# Reshaping a minibinder's interface with acylphosphatase

The starting design was a 93-residue minibinder that laid its β-sheet against a largely helical patch of acylphosphatase from Deinococcus geothermalis.

Target sequence: MRLTALVSGTVQGVGYRRYVQRHARDLGLSGSAENLPDGRVEVVAEGPPEHLERLLHWLRRGPPHARVADVQTQYSEATGLRDFHVY

Starting binder: MSEELRRRAERARELAVRHAEENGYEVLDAEAKVVEEDMLAFELTVRRRSSGSPEPDSLLYAFFPDEGDPSRYIVIVLDFNRGIRTIVSIPKN

Folding the sequences together gives this model.
């Protein structure tokens, strides 16, 4: 499974992408977290759907100084990503 | 795994089955996929009662504590065949 999440709020410049990477790696998920020009963070993750739901739970919480206003989600088929990167 | 966590997992599995049955499914199997203090997840093999097709579907039920109400779970229900994700509140009982 592949999760694509678009995270809105105070989520850039607050350690959000590193927070996501840490949780994704702990869950054995592959993908990326990327700051978008509009201030959102795009998270792409691939793995078992139960692990993706756990990651999404963490995405909605965020690290201490982030404020997560919304998380838009879409599930799709995995494309075979490797490792979890920050861009 | 503690005996308390095992009991919570069995209770949550029963809640998932009941919820699916109340929503028009016959539950054929319920497999534990995650059993942890802050998450319980089950893959249910189900058949929609209103369907003319005998082909089973899969649902994921993912249970999280409701931090605002310790008597309830926040539950994610994924229906992969229909592409539907639902968030529901379920009492722990």

All structures and outcomes here were predicted rather than measured, and real binding may differ.

At one end of the site, the binder's F80 rested against target M1 and P49, and its L60 covered target P49 and E50. Binder K33, V34 and M39 also gathered around E50. Target R54 lay against M39 and formed salt bridges with binder E36 and D38. Further along, binder I76 and L78 met target E53, with L78 also reaching target Y75. Binder R85 paired with E53 but sat close to target R60. Binder F64 leaned on target H57, and binder E67 paired with target R61.

Each mutant changed the binder and was compared with the parent, the best design up to that point.

## 1. F64→L

F64→L gave a large predicted loss. The phenylalanine had lain against target H57, and with leucine the binder could not be placed reliably. Leucine is hydrophobic too, so the ring's size or flat face probably mattered.

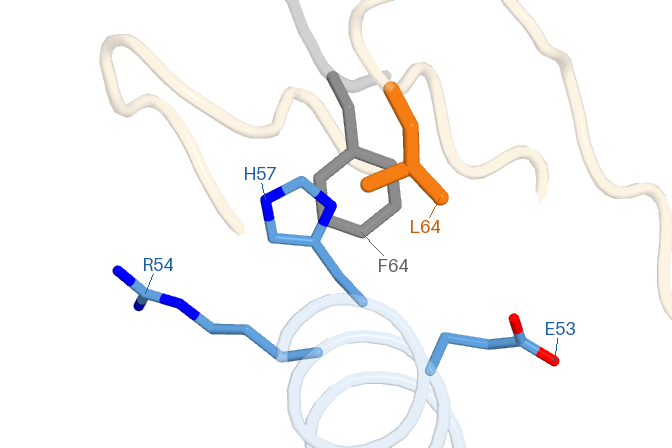
F64→L, with the old side chain in gray, the new one in orange, and target E53, R54 and H57 in blue. Each close-up shows one of several predicted models, with close polar atoms joined by dashes; the text follows the consensus of the predictions, so the two can differ.

## 2. I76→Y

I76→Y was expected to reduce affinity. Isoleucine had contacted target E53, whereas tyrosine hydrogen-bonded to target R60, and binder R85 settled against target E53 and Y75. These added contacts did not explain the loss.

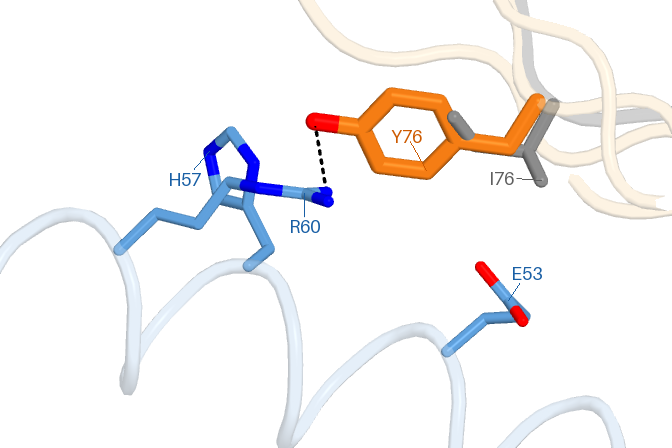
I76→Y beside target E53, H57 and R60.

## 3. L60→V

L60→V was predicted to destabilize the complex severely. Leucine had covered target P49 and E50, and the mutant had no dependable binding mode. Valine is a carbon shorter and probably could not fill the same space.

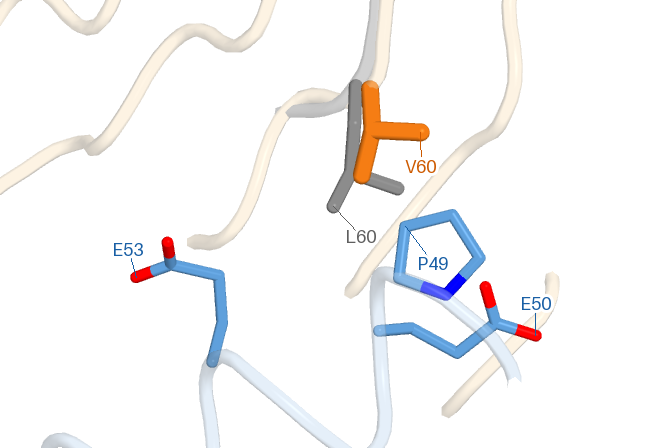
L60→V with target P49, E50 and E53.

## 4. M39→Q

The M39→Q mutant was predicted to bind far worse. Methionine had lain against target E50 and R54, and with glutamine the docking became uncertain. Charged side chains have hydrocarbon stems, which may suit a flexible thioether better than a polar amide.

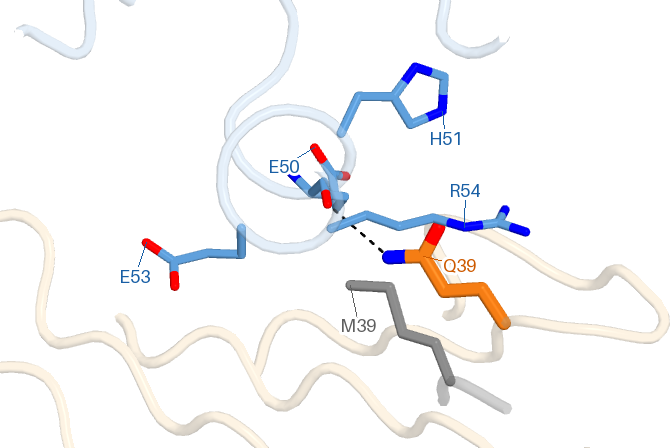
M39→Q among target E50, H51, E53 and R54.

## 5. R85→K

R85→K brought a large predicted loss. Arginine had formed a salt bridge with target E53 near the like charge of target R60, and lysine yielded no trustworthy complex. It may have kept the repulsion while losing the hydrogen-bonding geometry of the guanidinium group.

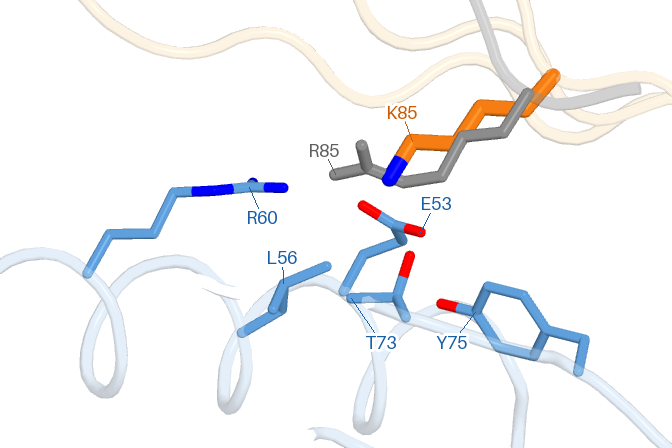
R85→K with target E53, L56, R60, T73 and Y75.

## 6. R85→N

R85→N was expected to enhance affinity, and this mutant became the parent. The salt bridge to target E53 went, along with the positive charge beside target R60. Asparagine instead hydrogen-bonded to T73 and Y75 on the target's strand and rested against Y75.

Elsewhere, binder I76 gained contact with target L56 and binder I87 with target R60, while binder K33 left target E50. Given the lysine result, a short neutral amide seemed to suit this spot, offering hydrogen bonds without repulsion.

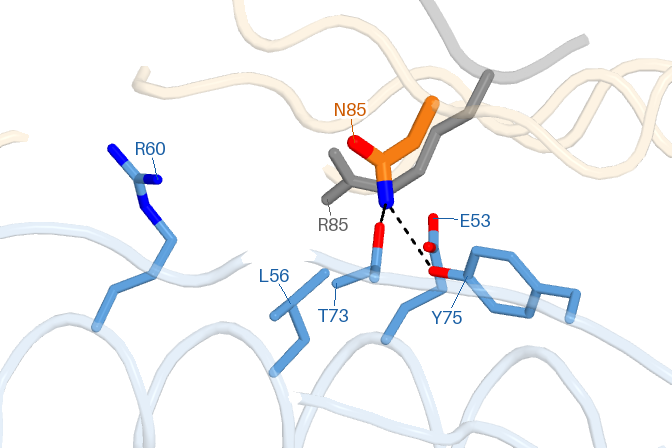
R85→N with target E53, L56, R60, T73 and Y75.

## 7. L60→I

With L60→I, the design was predicted to bind worse. The side chain's contact moved from target P49 and E50 to target E53. Binder A62 also met E53, and binder K33 returned to E50. Since the two isomers are the same size, branching next to the backbone was the likely problem.

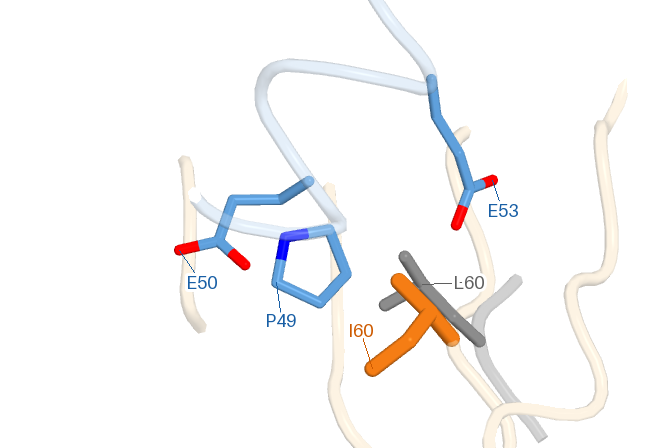
L60→I near target P49, E50 and E53.

## 8. I87→E

I87→E was expected to reduce affinity sharply. Nonpolar contact with target R60 became a salt bridge, and binder M39 lost its contact with target E50. An ion pair does not always repay the cost of shedding water, and covering the arginine with a hydrophobic side chain may have been worth more.

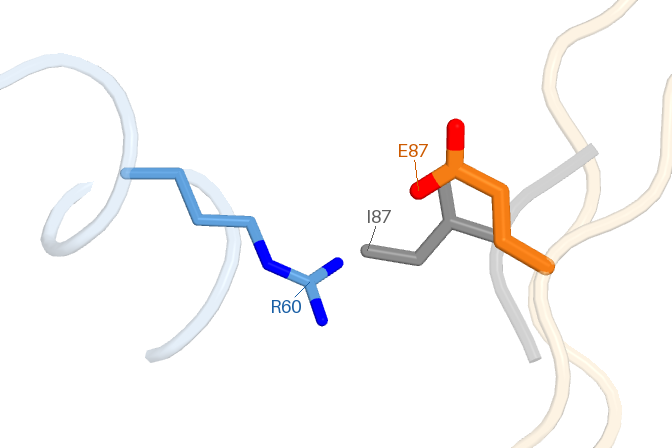
I87→E beside target R60.

## 9. E36→H

A large predicted loss followed E36→H. Glutamate had formed a salt bridge with target R54, which histidine only grazed, and the bridge from binder D38 disappeared as well. A mostly neutral ring presumably could not stand in for the carboxylate, and R54 was left without either acidic partner.

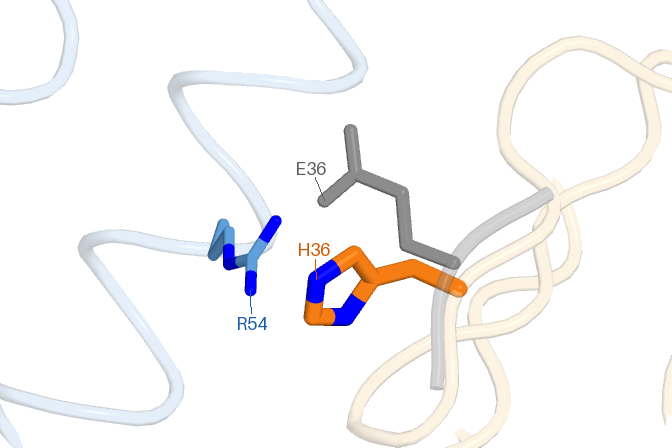
E36→H beside target R54.

## 10. F64→R

F64→R was predicted to destabilize the complex greatly. In this parent the ring lay against target R54 and H57, and the mutant could not be docked with any certainty. Arginine brought positive charge toward an already basic stretch, but since neutral leucine had also fared badly, losing the ring may have been enough.

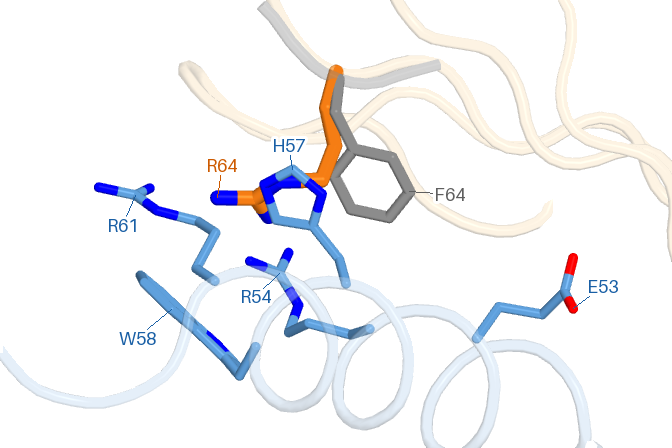
F64→R laid onto the parent's pose, with target E53, R54, H57, W58 and R61.

## 11. M39→T

M39→T produced a predicted loss. Threonine stayed against target R54 and added a hydrogen bond to it, but no longer reached target E50, although binder K33 regained that residue. As with glutamine, a polar group seemed a poor exchange for methionine's long nonpolar surface.

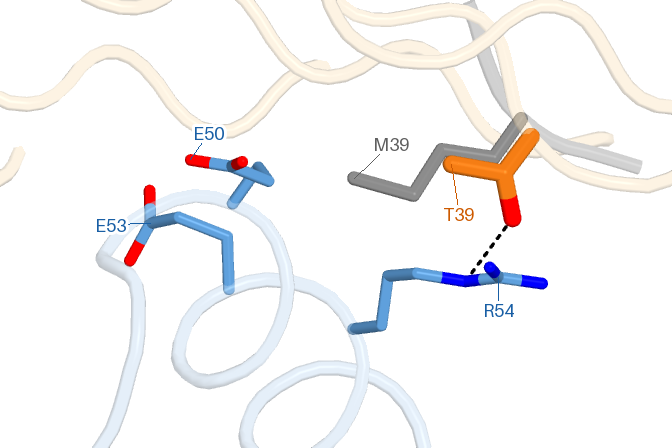
M39→T with target E50, E53 and R54.

## 12. I76→Y

I76→Y, now made alongside N85, was predicted to stabilize the complex and was carried forward. Isoleucine had touched target L56, while tyrosine spread across target L56, H57 and R60 and hydrogen-bonded to H57. Binder N85 traded its hydrogen bond to target T73 for one to target E53, and binder K33 returned to target E50.

The same change had been a predicted loss in mutant 2, and the two parents differed only at position 85. Replacing the long arginine probably let the ring settle differently against the helix. A rejected change can therefore deserve another try once a neighbor has changed.

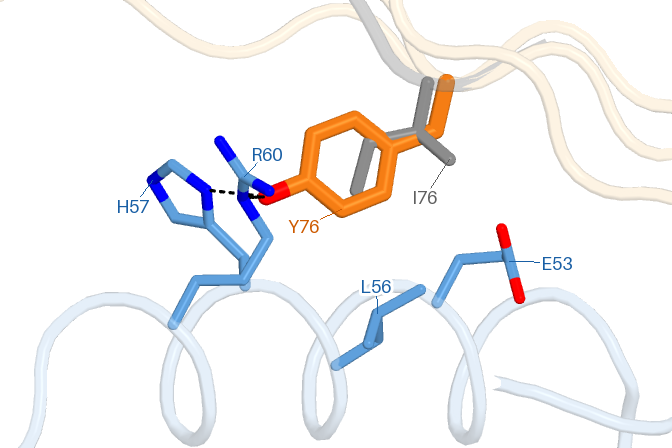
I76→Y with target E53, L56, H57 and R60.

## 13. L60→V

On the new parent, L60→V was again predicted to bind far worse. Where leucine had sat against target P49 and E50, valine merely brushed them and target E53. A new contact between binder A62 and E53 did not compensate, supporting the idea that this position needed leucine's reach.

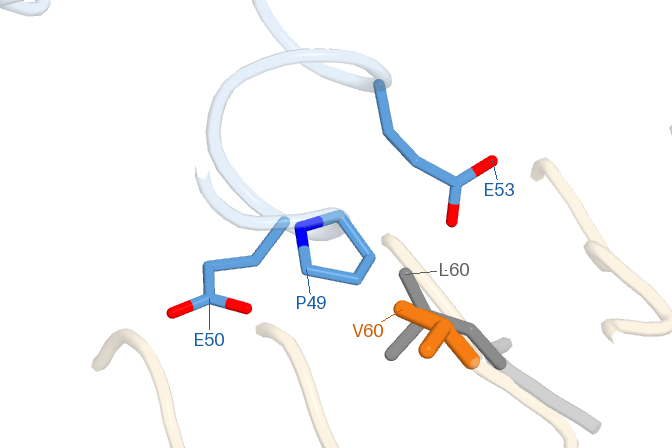
L60→V near target P49, E50 and E53.

## 14. K33→A

K33→A was expected to reduce affinity greatly. Lysine had lain against target E50, and cutting it back left the binder's placement unresolved. That contact had come and gone without tracking the outcomes, so it hardly explained so large an effect. The lysine's charge or its support of the binder's own sheet may have contributed.

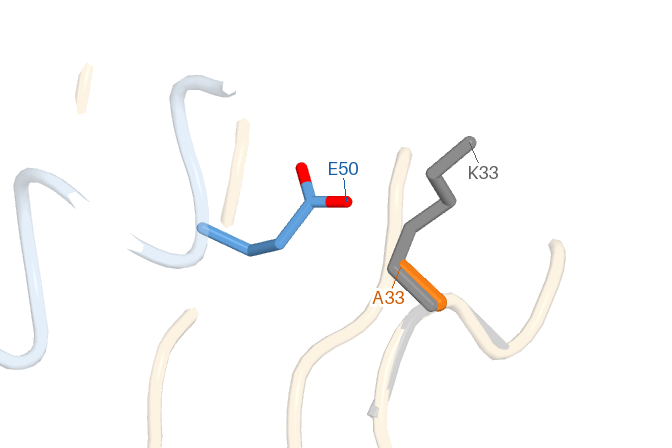
K33→A laid onto the parent's pose, beside target E50.

## 15. M39→Q

Repeating M39→Q gave another large predicted loss. Without methionine against target E50 and R54, there was again no reliable complex. Unlike tyrosine at 76, glutamine here was not rescued by the altered background.

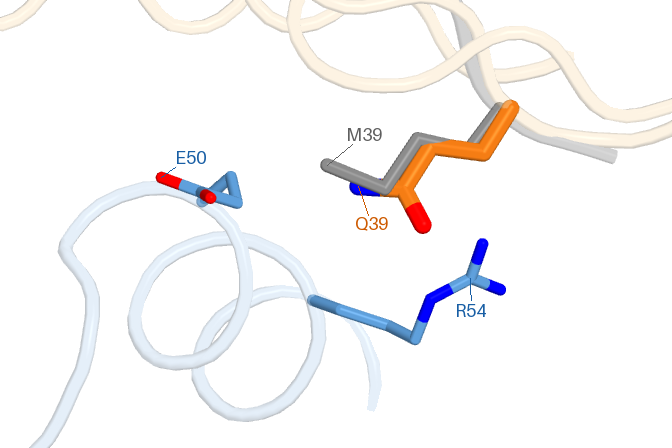
M39→Q laid onto the parent's pose, with target E50 and R54.

## 16. E36→D

E36→D left predicted affinity essentially unchanged, and the parent was retained. The shorter acid kept the salt bridge to target R54, although binder D38 lost its own. Set beside the histidine mutant, this suggested that an acid at 36 mattered and that the second bridge was dispensable.

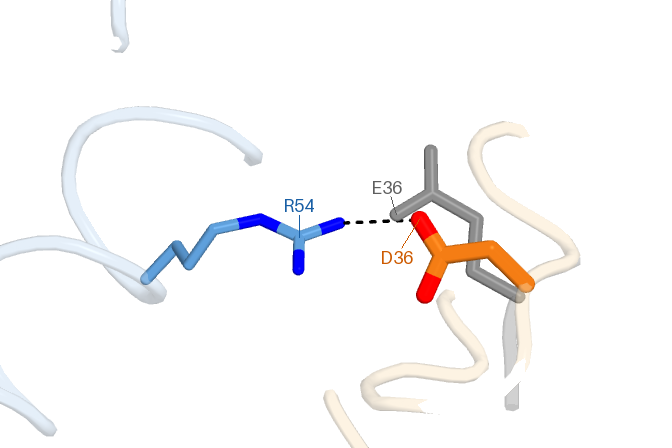
E36→D beside target R54.

## 17. F80→M

F80→M gave a predicted gain and was kept. Methionine in this binder loop touched target M1 and P49, just as phenylalanine had. The contacts did not explain the difference, though a flexible chain may have fitted that surface more closely than a rigid ring.

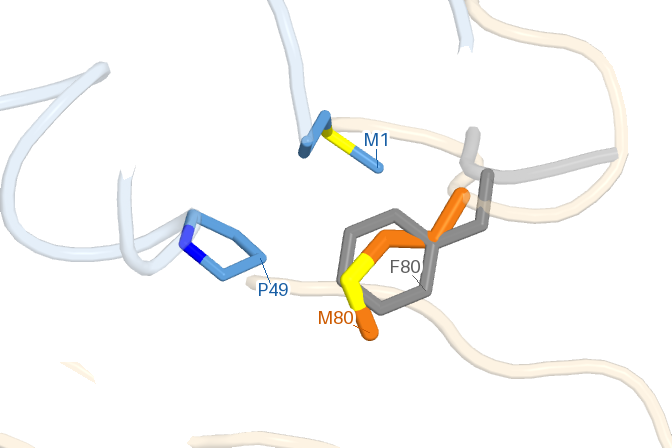
F80→M with target M1 and P49.

## The final design and what the target favored

The best design carried I76→Y + F80→M + R85→N and was predicted, with a well-defined interface, to bind far better than the start.

Final binder: MSEELRRRAERARELAVRHAEENGYEVLDAEAKVVEEDMLAFELTVRRRSSGSPEPDSLLYAFFPDEGDPSRYIVYVLDMNRGINTIVSIPKN

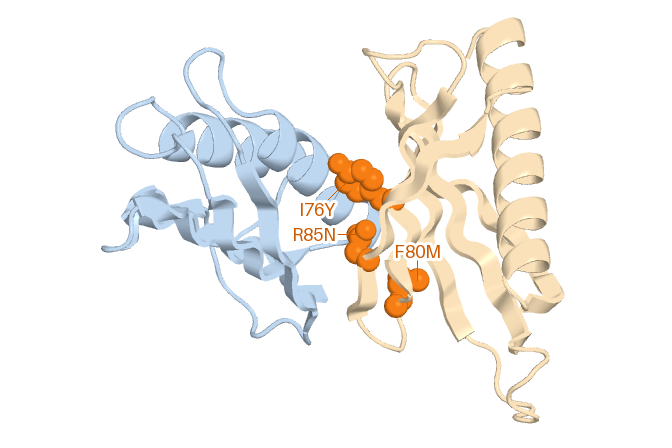
The whole final complex, with the target in pale blue, the binder in pale orange and the side chains changed from the start as orange spheres.

The predictions favored well-fitted nonpolar and aromatic side chains over much of this site, despite its many charges. On the binder, that meant leucine at 60 against target P49 and E50, methionine at 39 across target E50 and R54, phenylalanine at 64 against target R54 and H57, methionine at 80 by target M1 and P49, and isoleucine at 87 on target R60. Binder V34, E67 and L78 also lined the interface but were never varied.

The favored polar residues were an acid at 36 for target R54, lysine at 33 near target E50, and asparagine at 85 for target E53 and Y75. With that asparagine present, tyrosine was preferred at 76, covering target L56, H57 and R60.

The predictions disfavored β-branched residues at 60, polar replacements at 39, loss of the ring at 64, alanine at 33, histidine at 36 and positive charge at 85. They also argued against trading nonpolar contact for an obvious charge pair, since glutamate at 87 made its salt bridge and was still expected to bind far worse.